Student: Which surface of the target does this nanobody cover? The target is a bacterial polymer-forming cytoskeletal protein.

Target: MAGRSNRGPSEGYRNMSTATTIIEGMVMEGKLDAGEAPVLIAGHFTGELNAVEVILDPTGVFNGQINARRVELSGNFNGKLITEELTVGSTAVIDGDLKSNALVIELGAEVSGTIGRKS

Starting binder: EVQLLESGGGEVQPGGSLRLSCAASGFTLSDYAMSWYRQAPGKQREWVSVILVTGGKIYAESVKGRFTISRDNAKNTLYLQMSSLRAEDTAVYYCAKHTSRRIPVFSLEGLYWGQGTLVTVKP

Computed backbone of the complex, before any changes:
């Protein structure tokens, strides 16, 4: 049983028992329905992710589709993204189709693909 | 003084092509994210495409595969190559310079605008 006081690979969700964290070095494949729990990805995920909030850390690699309300991308993302709010951080490397009602890209991000509004 | 001067608009048949140019002066175009926006009659101005400082090219879904954004750093000029044009592409097209490190894609804030060039695609 992992200690409850241990820090995770990122500071996004301090000591939250309902948060889902894919730590650096982890490899996940499949569908994750996180409900209301936030998801932090510092490792590798391939598949479909449904959540309220998703944070892709600079070390994170995501391939597939994200459906969320709020997404922050700072790592490597390939695929499709549907959300209400999207922030693309300066370290992000993104190739894909992004649907969002609000979208901000920070200087330094590498982004190619398409952007549309969520319908 | 920052200036953006668009050109290359005109009338074209459906399925036709046009290349828009935006000559920039007063700044080095490649140091900033640069966008094309368009405004159809009776509609709000909408984003079409952006080229990032890193060279990444991003397009609105409505123009995917038909429009290509590019820049020529030696000429300090931004381009929009438009092909497979449709009646709904009829609009005044604006070159825009993003003024900050953050690029709020759907916001009209934080932009320095050109004067626009009219593209008319015959019905």
């Amino acid at each position: 049983m992992a200690g409850r006081s241990n820090r995770g690979p990122s500071e996004g969700y301090r000591n939250m028992s309902t948060a889902t964290t894919i730590i650096e070095g982890m490899v996940m494949e499949g569908k994750l329905d996180a409900g209301e729990a936030p998801v932090l990805i510092a490792g590798h995920f391939t598949g479909e992710l449904n959540a309220v909030e998703v944070i892709l850390d600079p070390t994170g690699v995501f391939n597939g589709q994200i459906n969320a309300r709020r997404v922050e991308l700072s790592g490597n993302f390939n695929g499709k993204l549907i959300t209400e709010e999207l922030t693309v951080g300066s370290t992000a490397v993104i190739d894909g189709d992004l649907k969002s009602n609000a979208l901000v890209i920070e200087l330094g991000a590498e982004v190619s693909g398409t952007i549309g509004r969520k319908s | 003084e920052v200036q953006l001067l668009e050109s290359g608009g005109g009338e074209v048949q459906p399925g036709g092509s046009l290349r828009l140019s935006c000559a920039a002066s007063g700044f080095t175009l490649s140091d900033y994210a640069m966008s094309w926006y368009r405004q159809a009659p009776g509609k709000q101005r909408e984003w079409v495409s952006v080229i990032l400082v890193t060279g990444g090219k991003i397009y609105a879904e409505s123009v995917k595969g038909r429009f290509t954004i590019s820049r020529d750093n030696a000429k300090n000029t931004l381009y929009l190559q438009m092909s497979s044009l449709r009646a709904e592409d009829t609009a005044v097209y604006y070159c825009a310079k993003h003024t900050s490190r953050r690029i709020p894609v759907f916001s009209l804030e934080g932009l320095y605008w050109g004067q626009g060039t009219l593209v008319t695609v015959k019905p």

Tutor: It covers two strands near the target's C-terminus and the loop between them. The binder's CDR2 and CDR3 pair with the target's backbone and lay side chains over its hydrophobic residues. All structures and binding effects here are computed estimates, untested by experiment. Numbering is sequential along each chain, and mutations are always in the binder, each variant building on the best so far, the working design.

Student: Binder Gly56 grazes target Val111 and Ser112, Ile103 pairs with target Ile105, and Phe106 rests among target Leu103, Ile115 and Arg117. Would you expect Gly56→Met + Ile103→Leu + Phe106→Leu to loosen the hold?

Tutor: Yes, the predicted hold loosens greatly. No reliable bound structure emerges, so contacts cannot show which mutation is responsible.

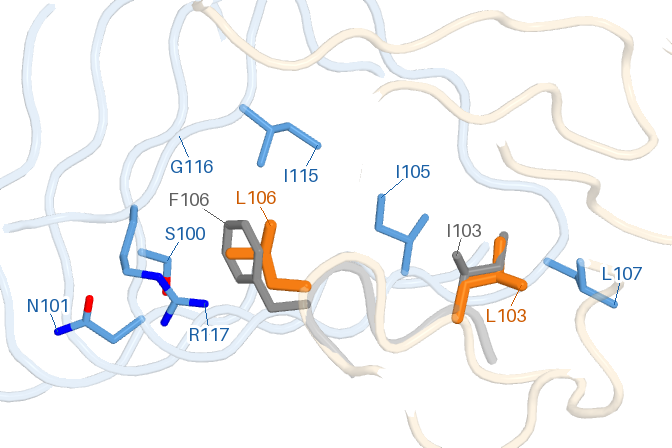
Ile103→Leu + Phe106→Leu near target Ile105 and Ile115, with old side chains gray, new ones orange and target residues blue. In every panel, a dashed line is a polar contact in that particular model; the description keeps to bonds found in a majority of the models.

Student: Binder Val53 touches target Leu107, and Ile103 lies against target Ile105. Would Val53→Asp + Ile103→Lys likely compromise the hold?

Tutor: Yes, severely in the prediction, which leaves the binder's placement uncertain. Charges beside hydrophobic partners are probably costly, though neither mutation is tested alone.

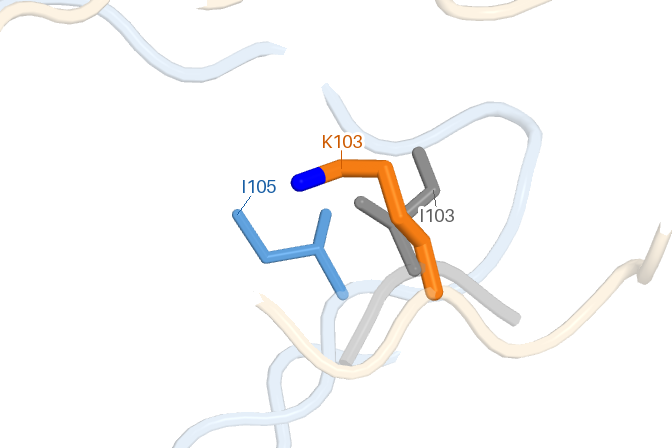
Ile103→Lys beside target Ile105.

Student: Binder Lys57 shares a backbone hydrogen bond with target Gly113, and Phe106 contacts target Asn101, Leu103 and Ile115 through Arg117. True or false: Lys57→Thr + Phe106→Trp makes a weaker binder.

Tutor: True, it is predicted to be weaker. Thr57 keeps the backbone bond. Trp106 bonds to target Ser100's backbone and touches Ala102, but leaves Asn101 and Leu103. That shift may matter, but either mutation could contribute.

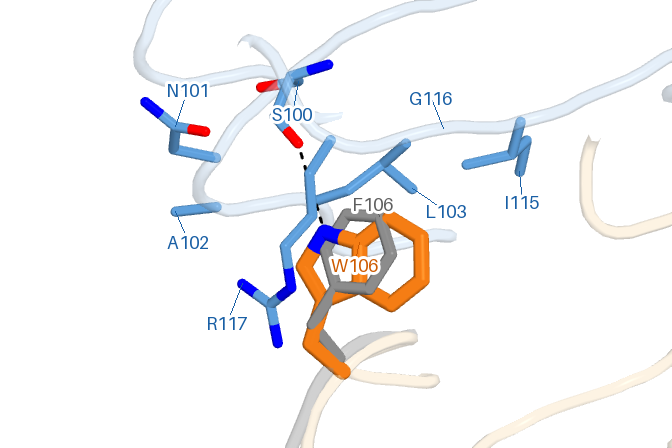
Phe106→Trp near target Ser100, Leu103 and Ile115.

Student: Binder Leu52, in CDR2, sits against target Ile105 and Val111. After Leu52→Phe, does binding go down?

Tutor: Yes, predicted binding falls sharply, with no dependable complex. A rigid ring may be too bulky for the space leucine fills.

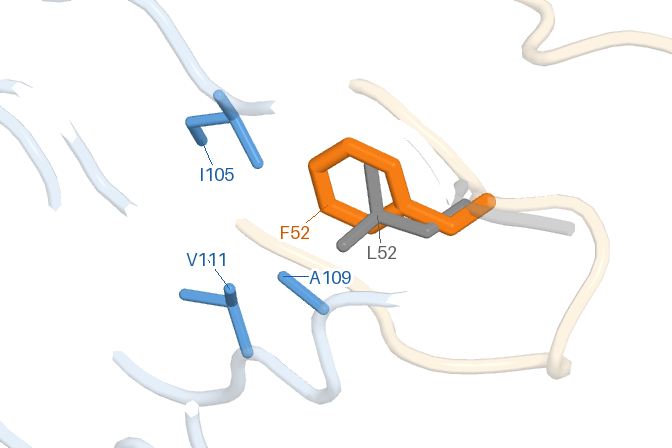
Leu52→Phe near target Ile105 and Val111.

Student: Assume Phe106→Tyr were introduced, adding a hydroxyl to the ring beside target Leu103 and Ile115. Is binding predicted to drop?

Tutor: Yes, it is predicted to drop. Tyr106 hydrogen-bonds to the backbone of target Ser100, Gly116 and Arg117, but loses Leu103 and Ile115. The polar bonds apparently fail to repay the lost hydrophobic packing.

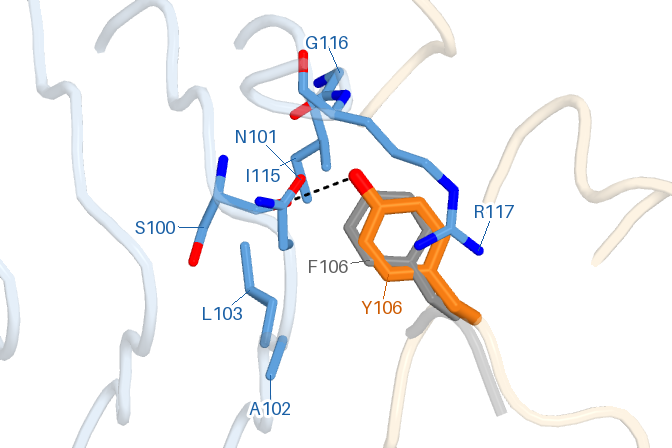
Phe106→Tyr near target Ser100, Gly116 and Arg117.

Student: Binder Thr54 bonds to target Ala109's backbone, Ile58 covers target Val111, Thr114 and Ile115, and Val105 pairs with target Leu103. Would Thr54→Gly + Ile58→Met + Val105→Leu disrupt binding?

Tutor: Yes, modelled binding is badly disrupted. Both CDRs change together and no trustworthy arrangement appears, so the cause is unresolved.

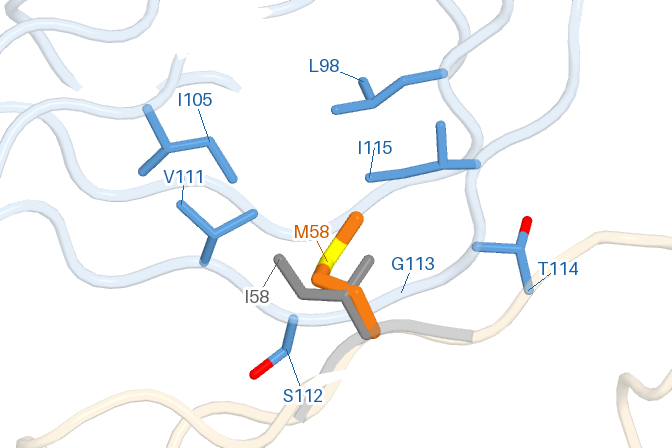
Ile58→Met near target Val111, Thr114 and Ile115.

Student: Binder Ile58 and Phe106 both touch target Ile115. Would you expect Ile58→Leu + Phe106→Trp to loosen the hold?

Tutor: Yes, the computed hold loosens. Leu58 trades target Thr114 for Ser112 and Gly113. Trp106 again bonds to target Ser100 and misses Leu103, a possible cost that this pair cannot isolate.

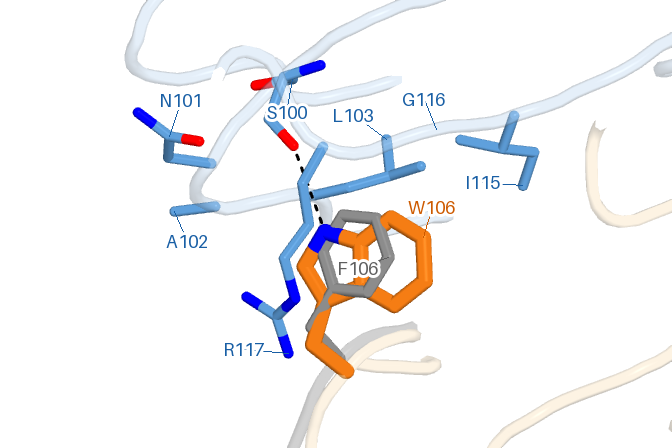
Phe106→Trp near target Ser100, Leu103 and Arg117.

Student: Binder Val53 touches target Leu107, while Lys57 and Ile58 follow the target strand around Gly113. Would Val53→Thr + Lys57→Thr + Ile58→Leu likely compromise the hold?

Tutor: Unlikely; it is predicted to tighten, and this becomes the working design. Thr53 only brushes the target loop, Thr57 adds a backbone bond to target Val111, and Leu58 adds contact with target Gly113, although CDR3 loses some packing. Threonine suits strands, so pairing may improve, but the credit belongs to the set.

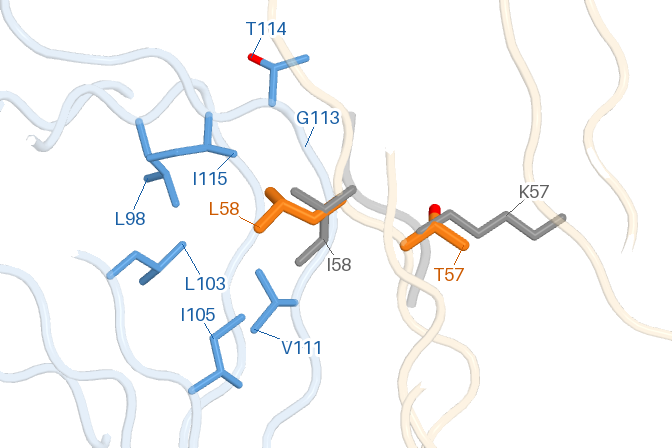
Lys57→Thr + Ile58→Leu near target Val111, Gly113 and Ile115.

Student: Binder Thr54 touches target Gly108 and bonds to Ala109, while binder Pro104 skims target Leu103 and Val104. After Thr54→Gly + Pro104→Asp, does binding go down?

Tutor: No, predicted binding goes up, and both mutations are kept. Gly54 has no lasting contact, Asp104 hardly reaches the target, and binder Val105 loses its pairing with target Leu103. The contacts don't explain the gain.

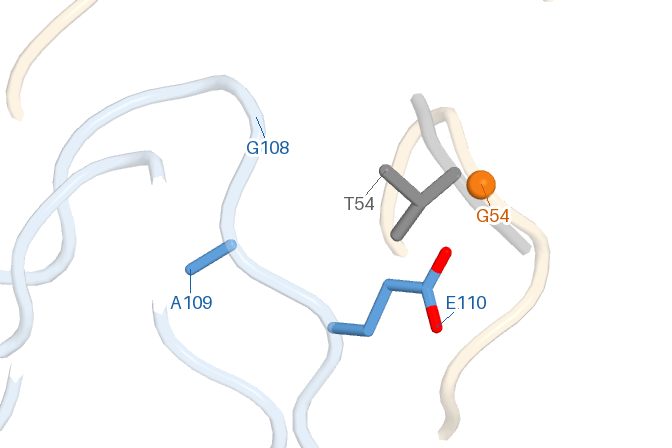
Thr54→Gly beside target Gly108, Ala109 and Glu110.

Student: Binder Phe106 now lies against target Leu103, Ile115 and Arg117. Assume Phe106→Asn were introduced. Is binding predicted to drop?

Tutor: Yes, it is predicted to drop steeply. Asn106 bonds to target Asn101's backbone but loses all that packing, suggesting the site needs a large nonpolar surface.

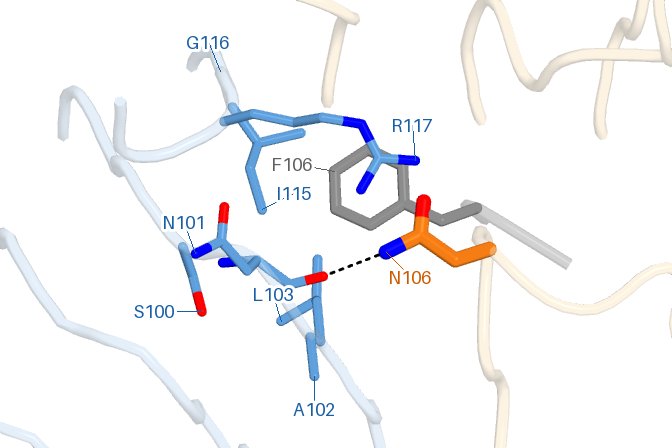
Phe106→Asn near target Asn101, Leu103 and Ile115.

Student: Binder Thr53 now rests on target Leu107, and His98, in CDR3, has no stable target contact. Would Thr53→Val + His98→Phe disrupt binding?

Tutor: Yes, computed binding weakens. Val53 still touches target Leu107 and Phe98 gains no partner, so the contacts offer no clear reason.

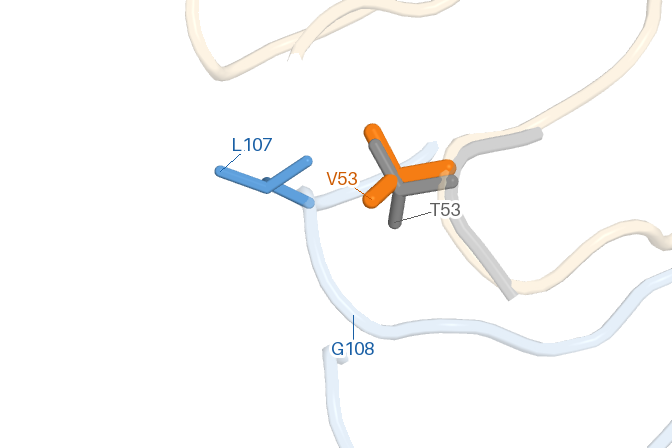
Thr53→Val beside target Leu107 and Gly108.

Student: Binder Ile103 meets target Ile105 through both backbone and side chain. Would you expect Ile103→Tyr to loosen the hold?

Tutor: No, the predicted hold is about the same, and the working design keeps isoleucine. Tyr103 preserves both interactions, which probably explains the tolerance.

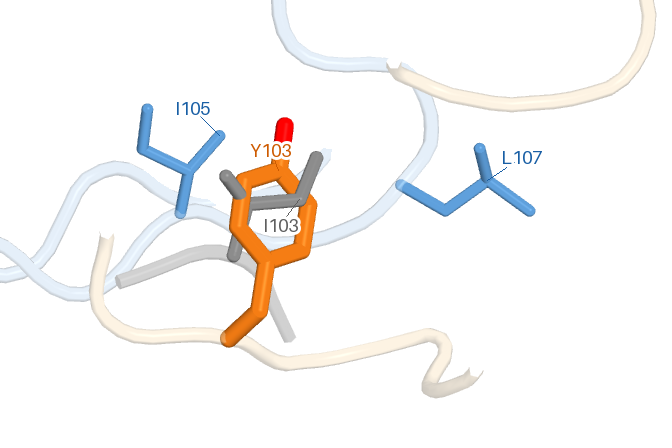
Ile103→Tyr beside target Ile105 and Leu107.

Student: Binder Leu58 lies along target Val111 and Ile115, Arg102 forms a salt bridge with target Glu106, and Asp104 grazes target Leu103. Would Leu58→Tyr + Arg102→Tyr + Asp104→Phe likely compromise the hold?

Tutor: Yes, a large loss is predicted, without a credible bound structure. Crowding at binder position 58 or removal of the salt bridge could contribute.

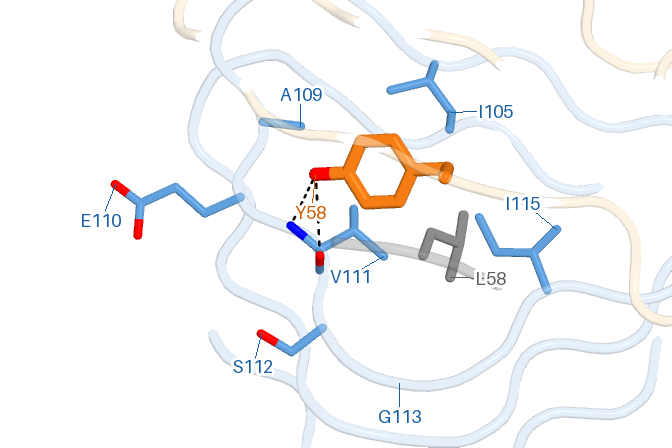
Leu58→Tyr near target Val111, Gly113 and Ile115.

Student: Binder Gly56 brushes target Val111, Tyr59 pairs with target Gly113 and Ile115, and Ile103 sits on target Ile105. True or false: Gly56→Leu + Tyr59→Thr + Ile103→Val makes a weaker binder.

Tutor: True, far weaker in the prediction. Thr59 and Val103 keep their backbone bonds, but Val103's side chain moves to target Leu107. Leu56 reaches target Glu110 and Val111, while binder Thr57 loses its bond to that valine. Replacing glycine may distort the pairing, though the other mutations could also matter.

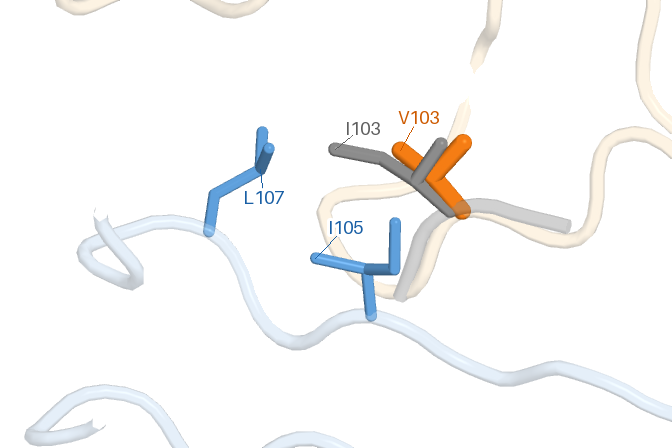
Ile103→Val beside target Ile105 and Leu107.

Student: Assume Phe106→Trp alone were introduced, enlarging the ring against target Leu103, Ile115 and Arg117. Is binding predicted to drop?

Tutor: No, it's predicted to rise, and Trp106 joins the working design. It keeps those contacts and adds target Ser100 and Gly116, probably filling the site better. In the earlier tryptophan variants it missed target Leu103, so its benefit seems to depend on the surrounding binder sequence.

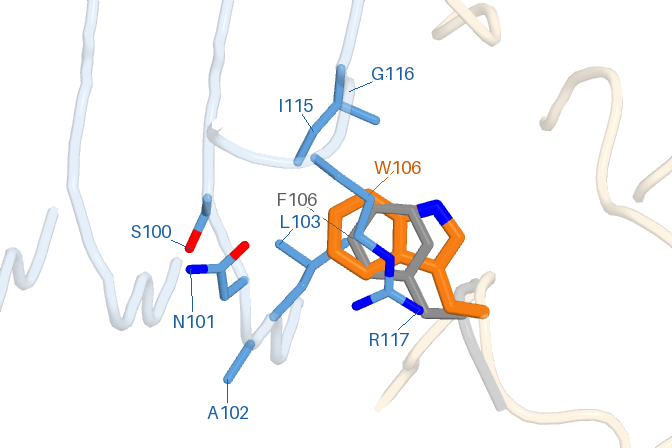
Phe106→Trp near target Leu103, Ile115 and Gly116.

Student: Binder Ile103 still lies against target Ile105. With Trp106 present, would Ile103→Tyr disrupt binding?

Tutor: No, modelled binding looks undisturbed, and isoleucine stays. Tyrosine again keeps the backbone bond and packing, so its extra bulk apparently adds little.

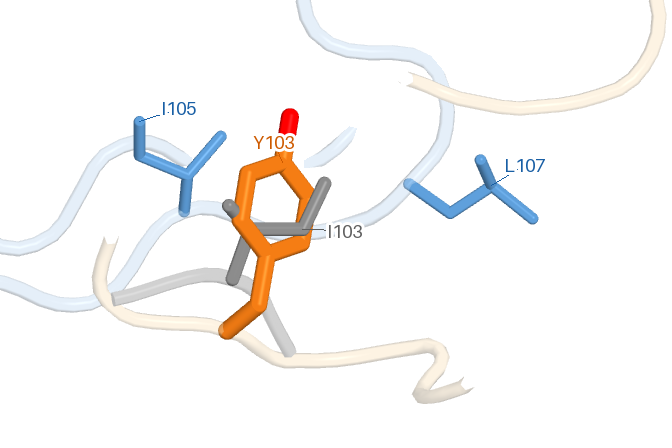
Ile103→Tyr near target Ile105 and Leu107.

Student: Binder Thr53 touches target Leu107, and Trp106 spans both target strands. Would you expect Thr53→Val + Trp106→Phe to loosen the hold?

Tutor: Yes, it is predicted to loosen. Val53 retains target Leu107, but Phe106 loses target Ser100 and Leu103. That fits tryptophan's advantage on its own, although valine may share the blame.

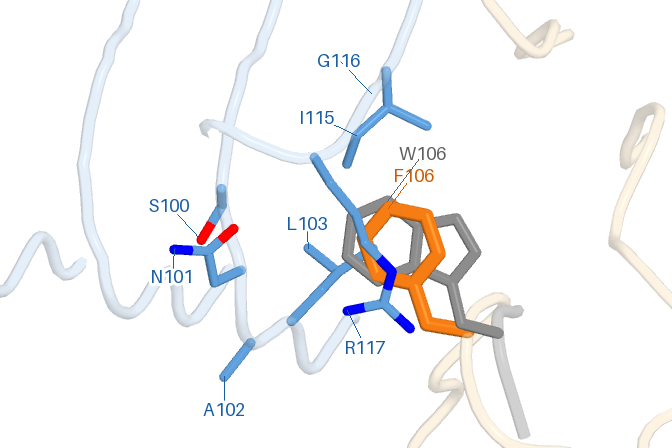
Trp106→Phe near target Ser100, Leu103 and Ile115.

Student: Binder Gly54's backbone now bonds to target Glu110. Would Gly54→Thr disrupt binding?

Tutor: No, predicted binding stays about level, and glycine remains. Thr54 lies against the target loop and bonds to Ala109's backbone, while binder Leu52 and Gly56 lose contact with target Glu110. The gains and losses may cancel.

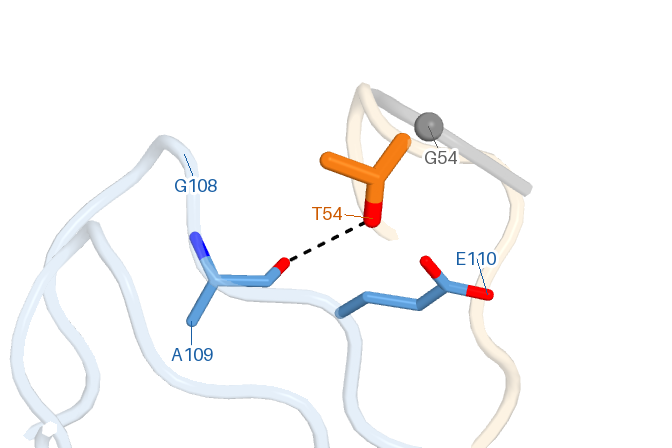
Gly54→Thr beside target Gly108, Ala109 and Glu110.

Student: Which design is best overall?

Tutor: The one carrying Val53→Thr + Thr54→Gly + Lys57→Thr + Ile58→Leu + Pro104→Asp + Phe106→Trp. It is predicted to bind far better than the start, with a confidently modelled interface.

Final binder: EVQLLESGGGEVQPGGSLRLSCAASGFTLSDYAMSWYRQAPGKQREWVSVILTGGGTLYAESVKGRFTISRDNAKNTLYLQMSSLRAEDTAVYYCAKHTSRRIDVWSLEGLYWGQGTLVTVKP

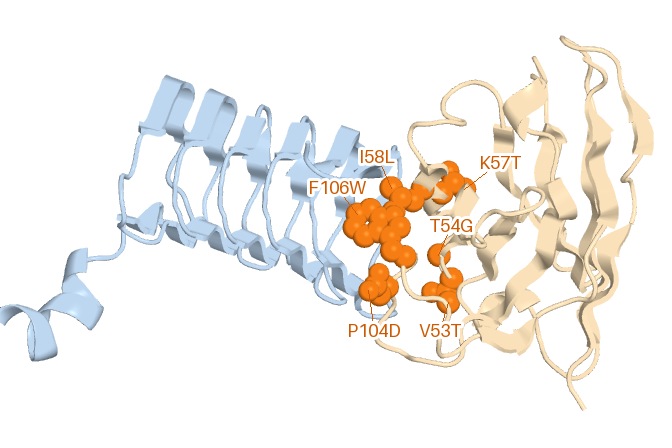
The final complex, with the target pale blue, the binder pale orange and side chains that differ from the start as orange spheres.

Student: What does this target want from a binder?

Tutor: The predictions favor backbone pairing along both strands: binder Thr57 and Tyr59 with target Val111, Gly113 and Ile115, and binder Arg101 and Ile103 with target Leu107 and Ile105. Binder Glu61, Lys64 and Arg102 add salt bridges to target Lys99, Asp97 and Glu106, respectively, though none is tested alone.

For binder side chains, they favor leucine at 52 and a large aromatic at 106 that reaches target Leu103 and Ile115, ideally tryptophan in the final setting. Thr53, Thr57 and Leu58 are favored as a group, as are Gly54 and Asp104, although threonine serves about equally at 54. Position 103 accepts isoleucine or tyrosine.

They disfavor phenylalanine at 52, and asparagine or tyrosine at 106, which trade packing for hydrogen bonds. Charges at 53 and 103 and added bulk at 56 or 58 also look risky, though that evidence comes only from combined mutations.